Q: The target is an acylphosphatase from the Parcubacteria group, with this sequence: MERMFFRVIGLVQGVFFRESARTVAKSLGITGFVRNDADGSVVITAEGNGEALQKLEEWCKKGTEWSRVDRVESRKDTATGEFTGFEIR

The starting design is an 89-residue minibinder: DNKMKLTKKEKKLLAKLGRKKVKKYGVKLTDVQAKQFAINAYLRMRKGMNAREAVEAQLDDNKLIKVDEEQKERLIKVMEEVYEEVKKQ

This is the structural model for those sequences.
Amino acid sequence: MERMFFRVIGLVQGVFFRESARTVAKSLGITGFVRNDADGSVVITAEGNGEALQKLEEWCKKGTEWSRVDRVESRKDTATGEFTGFEIR
Amino acid sequence: DNKMKLTKKEKKLLAKLGRKKVKKYGVKLTDVQAKQFAINAYLRMRKGMNAREAVEAQLDDNKLIKVDEEQKERLIKVMEEVYEEVKKQ
Repeated sequence: MERMFFRVIGLVQGVFFRESARTVAKSLGITGFVRNDADGSVVITAEGNGEALQKLEEWCKKGTEWSRVDRVESRKDTATGEFTGFEIR
Repeated sequence: DNKMKLTKKEKKLLAKLGRKKVKKYGVKLTDVQAKQFAINAYLRMRKGMNAREAVEAQLDDNKLIKVDEEQKERLIKVMEEVYEEVKKQ
């Protein structure tokens, strides 16, 4: 089990990004959460297998039909196993 | 979800109406914000929200848009008119 943090930068708030990220994460067996930051970015903390996390990152680079994703920043963190589902915060 | 899909014609109409009505009612949004707001608040209304619920949810989903109560009431009127005009097409 691995853990990743993603920061999604662009026109990404108000475009159903959090809801779509949750749907994708659940389909990949990923736990964690997604939230909107005050700077206009969307941030994700995600735990799962490495292939699933890579697929979620690739999805974040595309975003929703209504978003414009300029950049996705990522960081590997230590997995904790603390999440039982994937939440919108 | 099929309720989250818009045709190319619908997207173009929503973008045009969003910009037009935001200007008509003196709402202080950029053209990009008006387009994005109209499209995504319309989608919330199509899922069953009334205009007030959709506007409030849209504002909650975008930390970069800050409006006072007067501007919020104007946005509600914008979305009421946008919804009715799209329905007539």

How does it sit on the target?

A: All structures and binding effects here are computed, not measured. The binder's second helix lays Ile39, Asn40, Leu43 and Arg44 against the target's Phe16 and Trp66. Its third helix and the following loop meet the target around Gln13, Gly14, Arg18 and Asn36, while binder Lys11 forms a salt bridge with target Glu65.

Q: Binder Asp61, in the third helix, hydrogen-bonds to target Gly14 and Asn36 and pairs with Arg18, close to the like-charged Glu19. True or false: the D61E design binds less tightly than the start.

A: True, it is predicted to bind far less tightly, with no reliable placement on the target. The charge is unchanged, so the extra length probably misaligns the carboxylate.

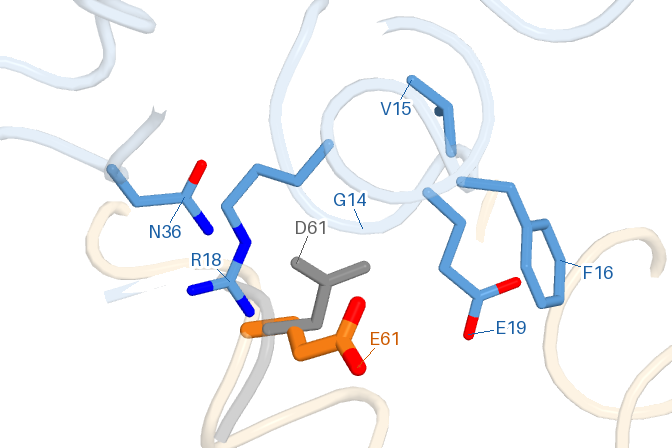
D61E is shown with the old side chain gray, the new one orange, and target residues including Gly14, Arg18 and Asn36 blue. Only one of the repeated predictions is pictured each time, with dashes for its possible hydrogen bonds; the text goes by what most predictions agree on, which may be fewer bonds.

Q: Binder Arg44, in the second helix, rests against target Phe16. Is R44M a stronger binder than the incumbent, which is still the starting design?

A: No, it is predicted to be far weaker, and its position is uncertain. A flexible hydrophobic chain apparently cannot stand in for arginine.

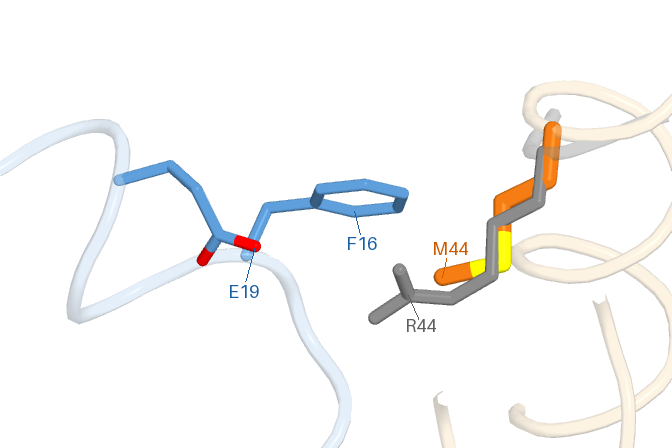
R44M is overlaid on the earlier pose beside target Phe16 and Glu19.

Q: Binder Leu64, in the loop after the third helix, touches target Gly40. Does L64N leave binding intact?

A: No, it severely impairs modelled binding, and no dependable complex emerges. A polar amide may cover the glycine's surface poorly.

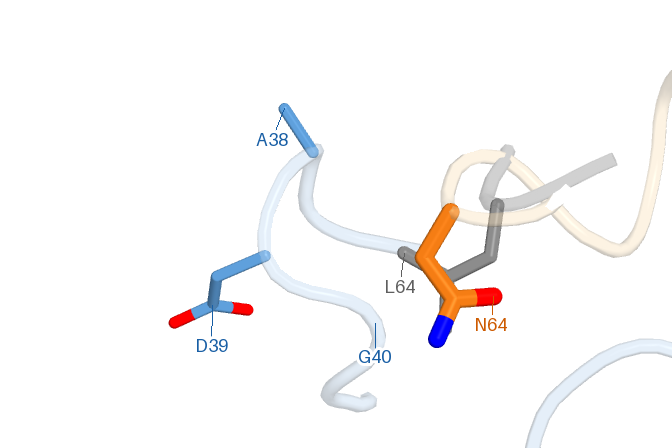
L64N appears with target Ala38, Asp39 and Gly40.

Q: Could D61V, replacing the aspartate that bonds to target Gly14, Arg18 and Asn36, give a tighter hold?

A: No, the expected hold is far looser, without a convincing pose. Valine's side chain offers neither charge nor hydrogen bonds, which this site seems to require.

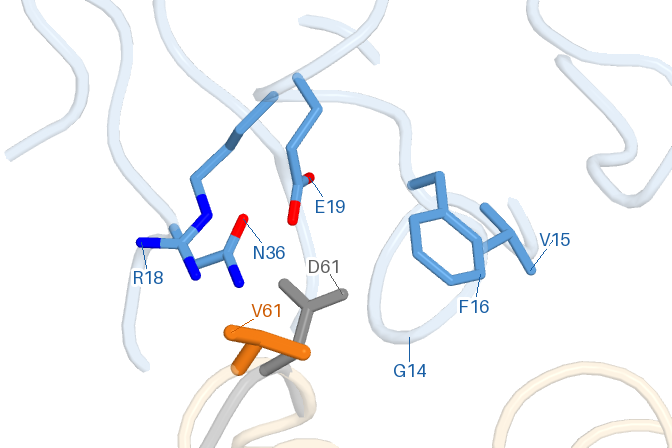
D61V is superimposed on the earlier pose near target Gly14, Arg18 and Asn36.

Q: In what direction, if any, would R44F move binding, given the arginine's contact with target Phe16?

A: Sharply downward in the prediction, which cannot place the binder with confidence. Offering Phe16 an aromatic partner from here does not appear to make up for losing arginine.

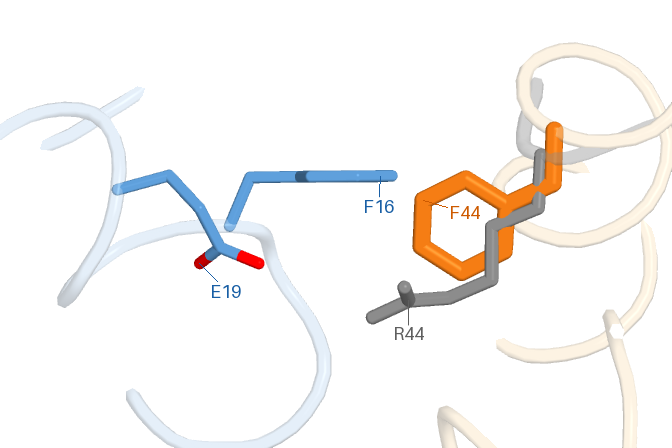
R44F is laid onto the earlier pose next to target Phe16 and Glu19.

Q: Binder Val32, in the second helix, has no consistent target contact. True or false: V32F binds less tightly than the incumbent.

A: True, computed binding is weaker. Phe32 does reach target Leu11, so the contacts leave the decline unexplained.

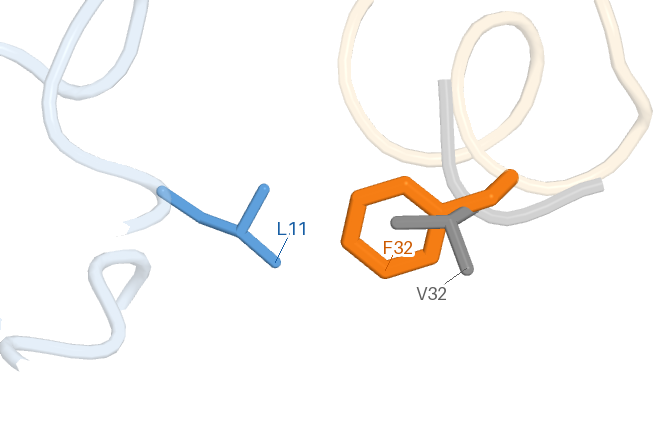
V32F is drawn with target Leu11.

Q: Binder Lys63, in the loop, hydrogen-bonds through its backbone to target Gln13 and lies against Asn36 and Ala38. Is K63Y a stronger binder?

A: No, it is predicted to be weaker. Tyr63 keeps those contacts and adds packing against target Gln13 and Asp37, but its bulky ring may fit awkwardly.

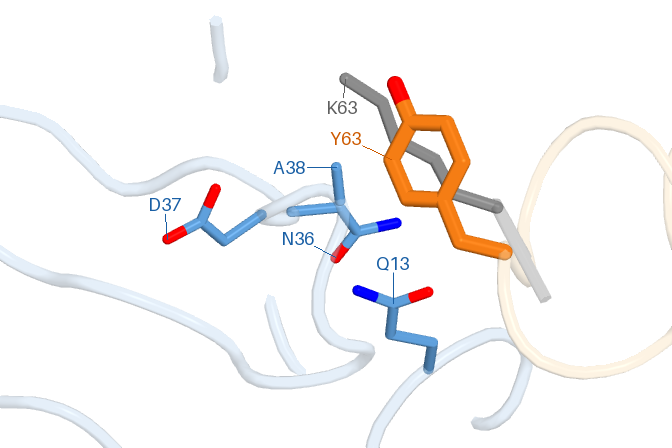
K63Y is shown among target Gln13, Asn36, Asp37 and Ala38.

Q: Binder Asn40, in the second helix, hydrogen-bonds to the backbone of target Gly14 and touches Phe16. Does N40F leave binding intact?

A: Yes, and it improves predicted binding, so this design becomes the incumbent. Phe40 gives up the hydrogen bond and nestles against target Gly14, Val15, Phe16 and Trp66. Elsewhere, binder Lys63 gains packing with target Gln13 and Asp37, while binder Leu43 and Gln58 lose theirs with target Trp66 and Gly14, respectively. Covering this largely nonpolar patch with a ring probably outweighs the losses.

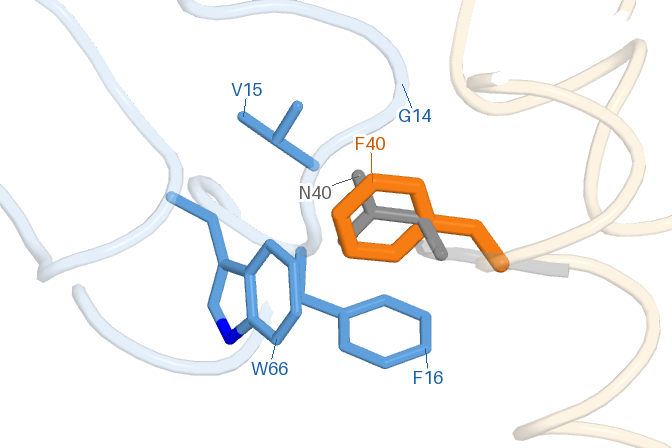
N40F appears with target Gly14, Val15, Phe16 and Trp66.

Q: With Phe40 in place, binder Asp61 bonds to the backbone of target Phe16 as well as to Gly14, Arg18 and Asn36. Could D61H tighten the hold?

A: No, the modelled hold is far looser, and the docking is unreliable. Histidine is larger and lacks the negative charge. Together with glutamate and valine, it suggests that both size and charge matter.

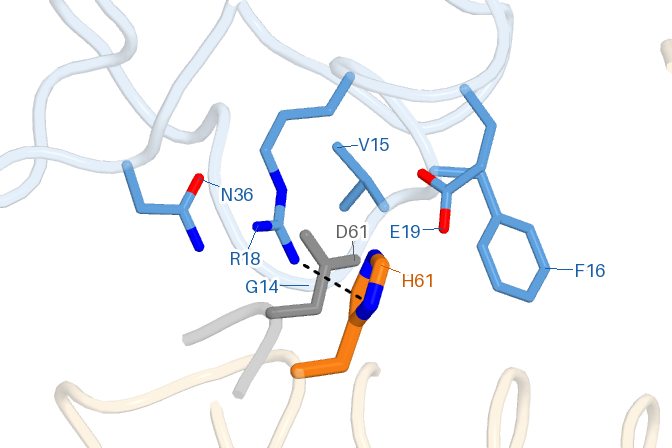
D61H is shown near target Gly14, Phe16, Arg18 and Asn36.

Q: Binder Asp60, in the third helix, also forms a salt bridge with target Arg18 in the incumbent. Which way would D60L move binding?

A: Steeply downward, according to the prediction. Leu60 makes no lasting target contact. Binder Asn62 gains a hydrogen bond to target Gln13's backbone, but binder Asp61 loses its bond to target Phe16, and binder Lys63 its packing with target Gln13 and Asp37. The salt bridge likely helps seat this whole stretch.

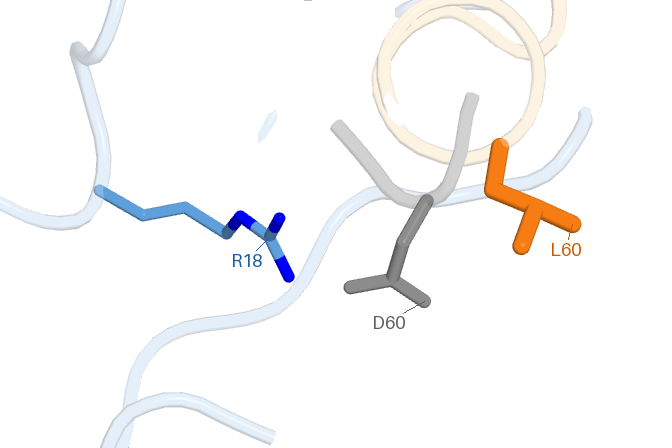
D60L is drawn beside target Arg18.

Q: Binder Lys63 now lies against target Gln13, Asn36, Asp37 and Ala38. True or false: K63L binds less tightly than the incumbent.

A: False; it is predicted to bind more tightly, making N40F/K63L the incumbent. Leu63 keeps the backbone hydrogen bond to Gln13 and packs against the other three. A compact nonpolar side chain may suit this surface better than lysine or tyrosine, although the tyrosine design lacks Phe40, so that comparison is imperfect.

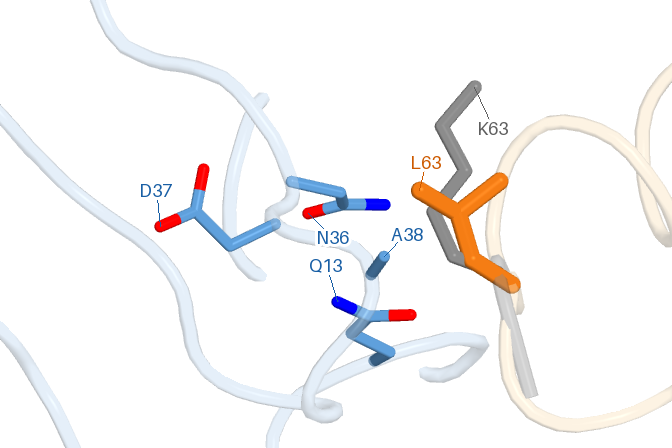
K63L appears among target Gln13, Asn36, Asp37 and Ala38.

Q: Binder Thr30 sits in a loop without regularly meeting the target. Is T30S a stronger binder?

A: No, it is computed to be about equivalent, and the incumbent stays. Ser30 also lacks steady contact, so the lost methyl group probably matters little.

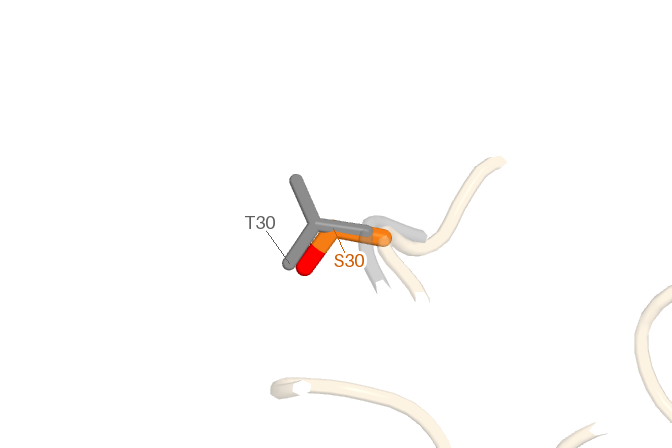
T30S is shown with no target residue close enough to draw.

Q: Binder Arg46, in the second helix, has no stable partner on the target. Does R46K leave binding intact?

A: Yes, predicted binding is essentially untouched, and the substitution is not kept. Lysine preserves the charge and likewise finds no partner.

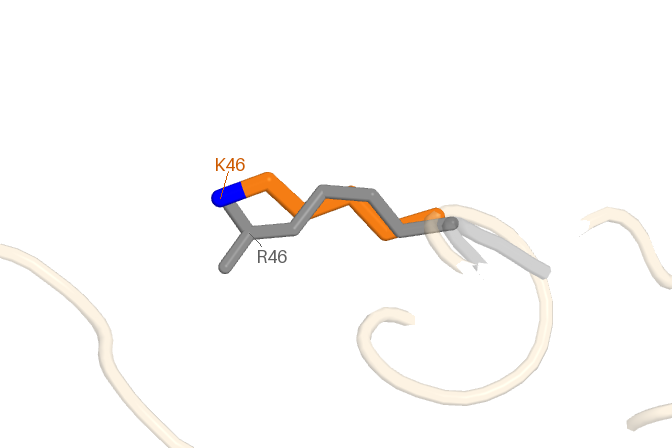
R46K appears without any target residue in range.

Q: Binder Arg74, in the fourth helix, is also off the interface. Could R74K give a tighter hold?

A: No, the expected hold stays similar, so arginine remains. Lys74 is off the interface too, which likely explains the result.

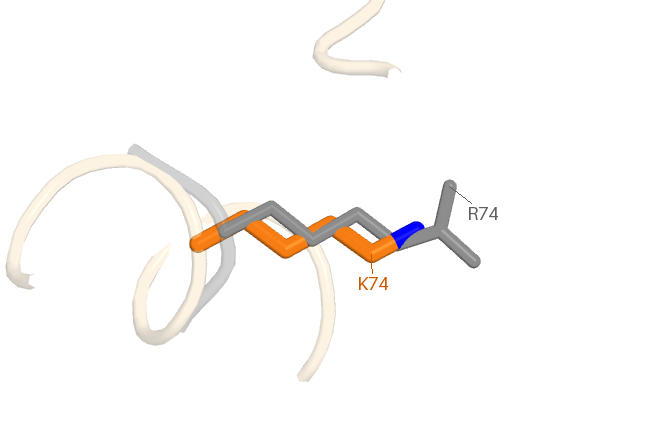
R74K is drawn with no target residue nearby.

Q: Binder Leu6, in a loop near the N terminus, touches target Trp66. In what direction, if any, would L6I move binding?

A: In neither; modelled binding stays about level, and the incumbent stands. Ile6 touches the same ring, suggesting that either isomer serves.

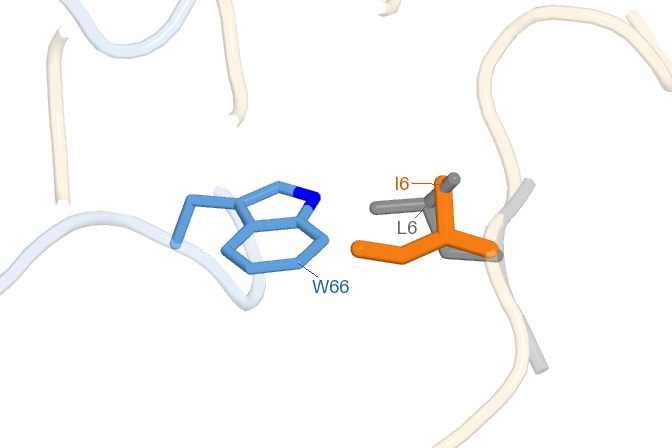
L6I is shown beside target Trp66.

Q: Binder Arg44 still rests against target Phe16. True or false: R44F, now added to N40F/K63L, binds less tightly than the incumbent.

A: True, it is predicted to bind far less tightly. Phe44 does touch Phe16, but binder Leu43 no longer does. Binder Gln36 and Asp61 gain hydrogen bonds to target Gly14's backbone, and Asp61 is no longer close to target Glu19, so the contacts alone hardly explain the drop. Since methionine also fares badly, arginine's positive charge near the acidic Glu19 may be what matters.

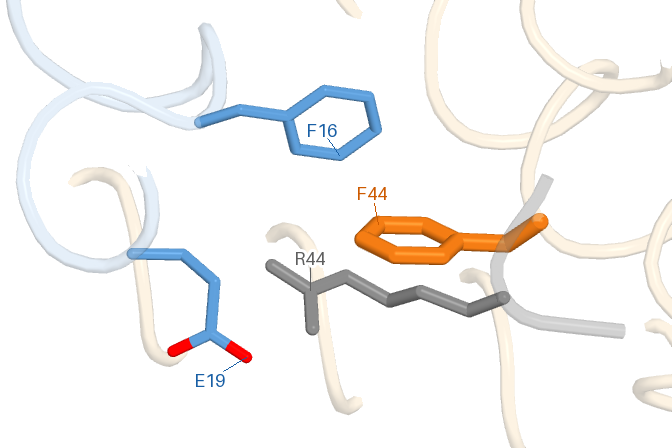
R44F appears with target Phe16 and Glu19.

Q: Binder Leu43, in the second helix, leans on target Phe16. Is L43M a stronger binder than the incumbent?

A: No, it is roughly equivalent in the prediction, so leucine stays. Met43 reaches target Trp66 as well as Phe16, a gain perhaps offset by the cost of ordering a more flexible chain.

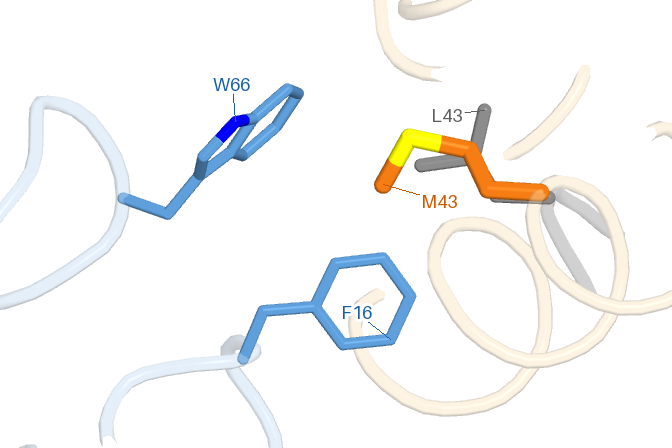
L43M is drawn with target Phe16 and Trp66.

Q: Which design is best overall?

A: N40F/K63L, which is predicted to bind far better than the start and has a confidently modelled interface. Its sequence is: DNKMKLTKKEKKLLAKLGRKKVKKYGVKLTDVQAKQFAIFAYLRMRKGMNAREAVEAQLDDNLLIKVDEEQKERLIKVMEEVYEEVKKQ

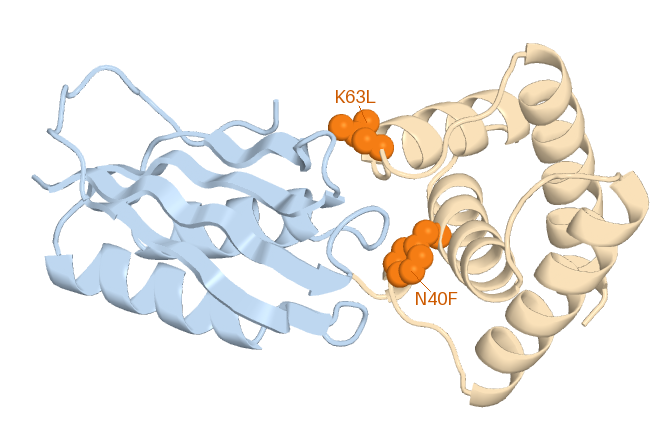
The whole complex shows the target in pale blue and the binder in pale orange, with the N40F/K63L side chains as orange spheres.

Q: What does this target want from a binder?

A: The predictions favor nonpolar cover for target Phe16 and Trp66, with phenylalanine at binder position 40 and hydrophobic side chains at 4, 6, 39 and 43. They also favor aspartates at binder positions 60 and 61 facing target Arg18, with Asp61 hydrogen-bonding to target Gly14, Phe16 and Asn36. Arginine is preferred at binder position 44, and leucines at 63 and 64 along the target's stretch from Asn36 to Gly40.

Conservative substitutions away from the interface make little predicted difference. The changes to avoid in the binder are replacing Arg44, Asp60 or Asp61, even with a longer acid at 61, putting asparagine at 64, and adding rings at 32 or 63, where extra contacts come with weaker predicted binding.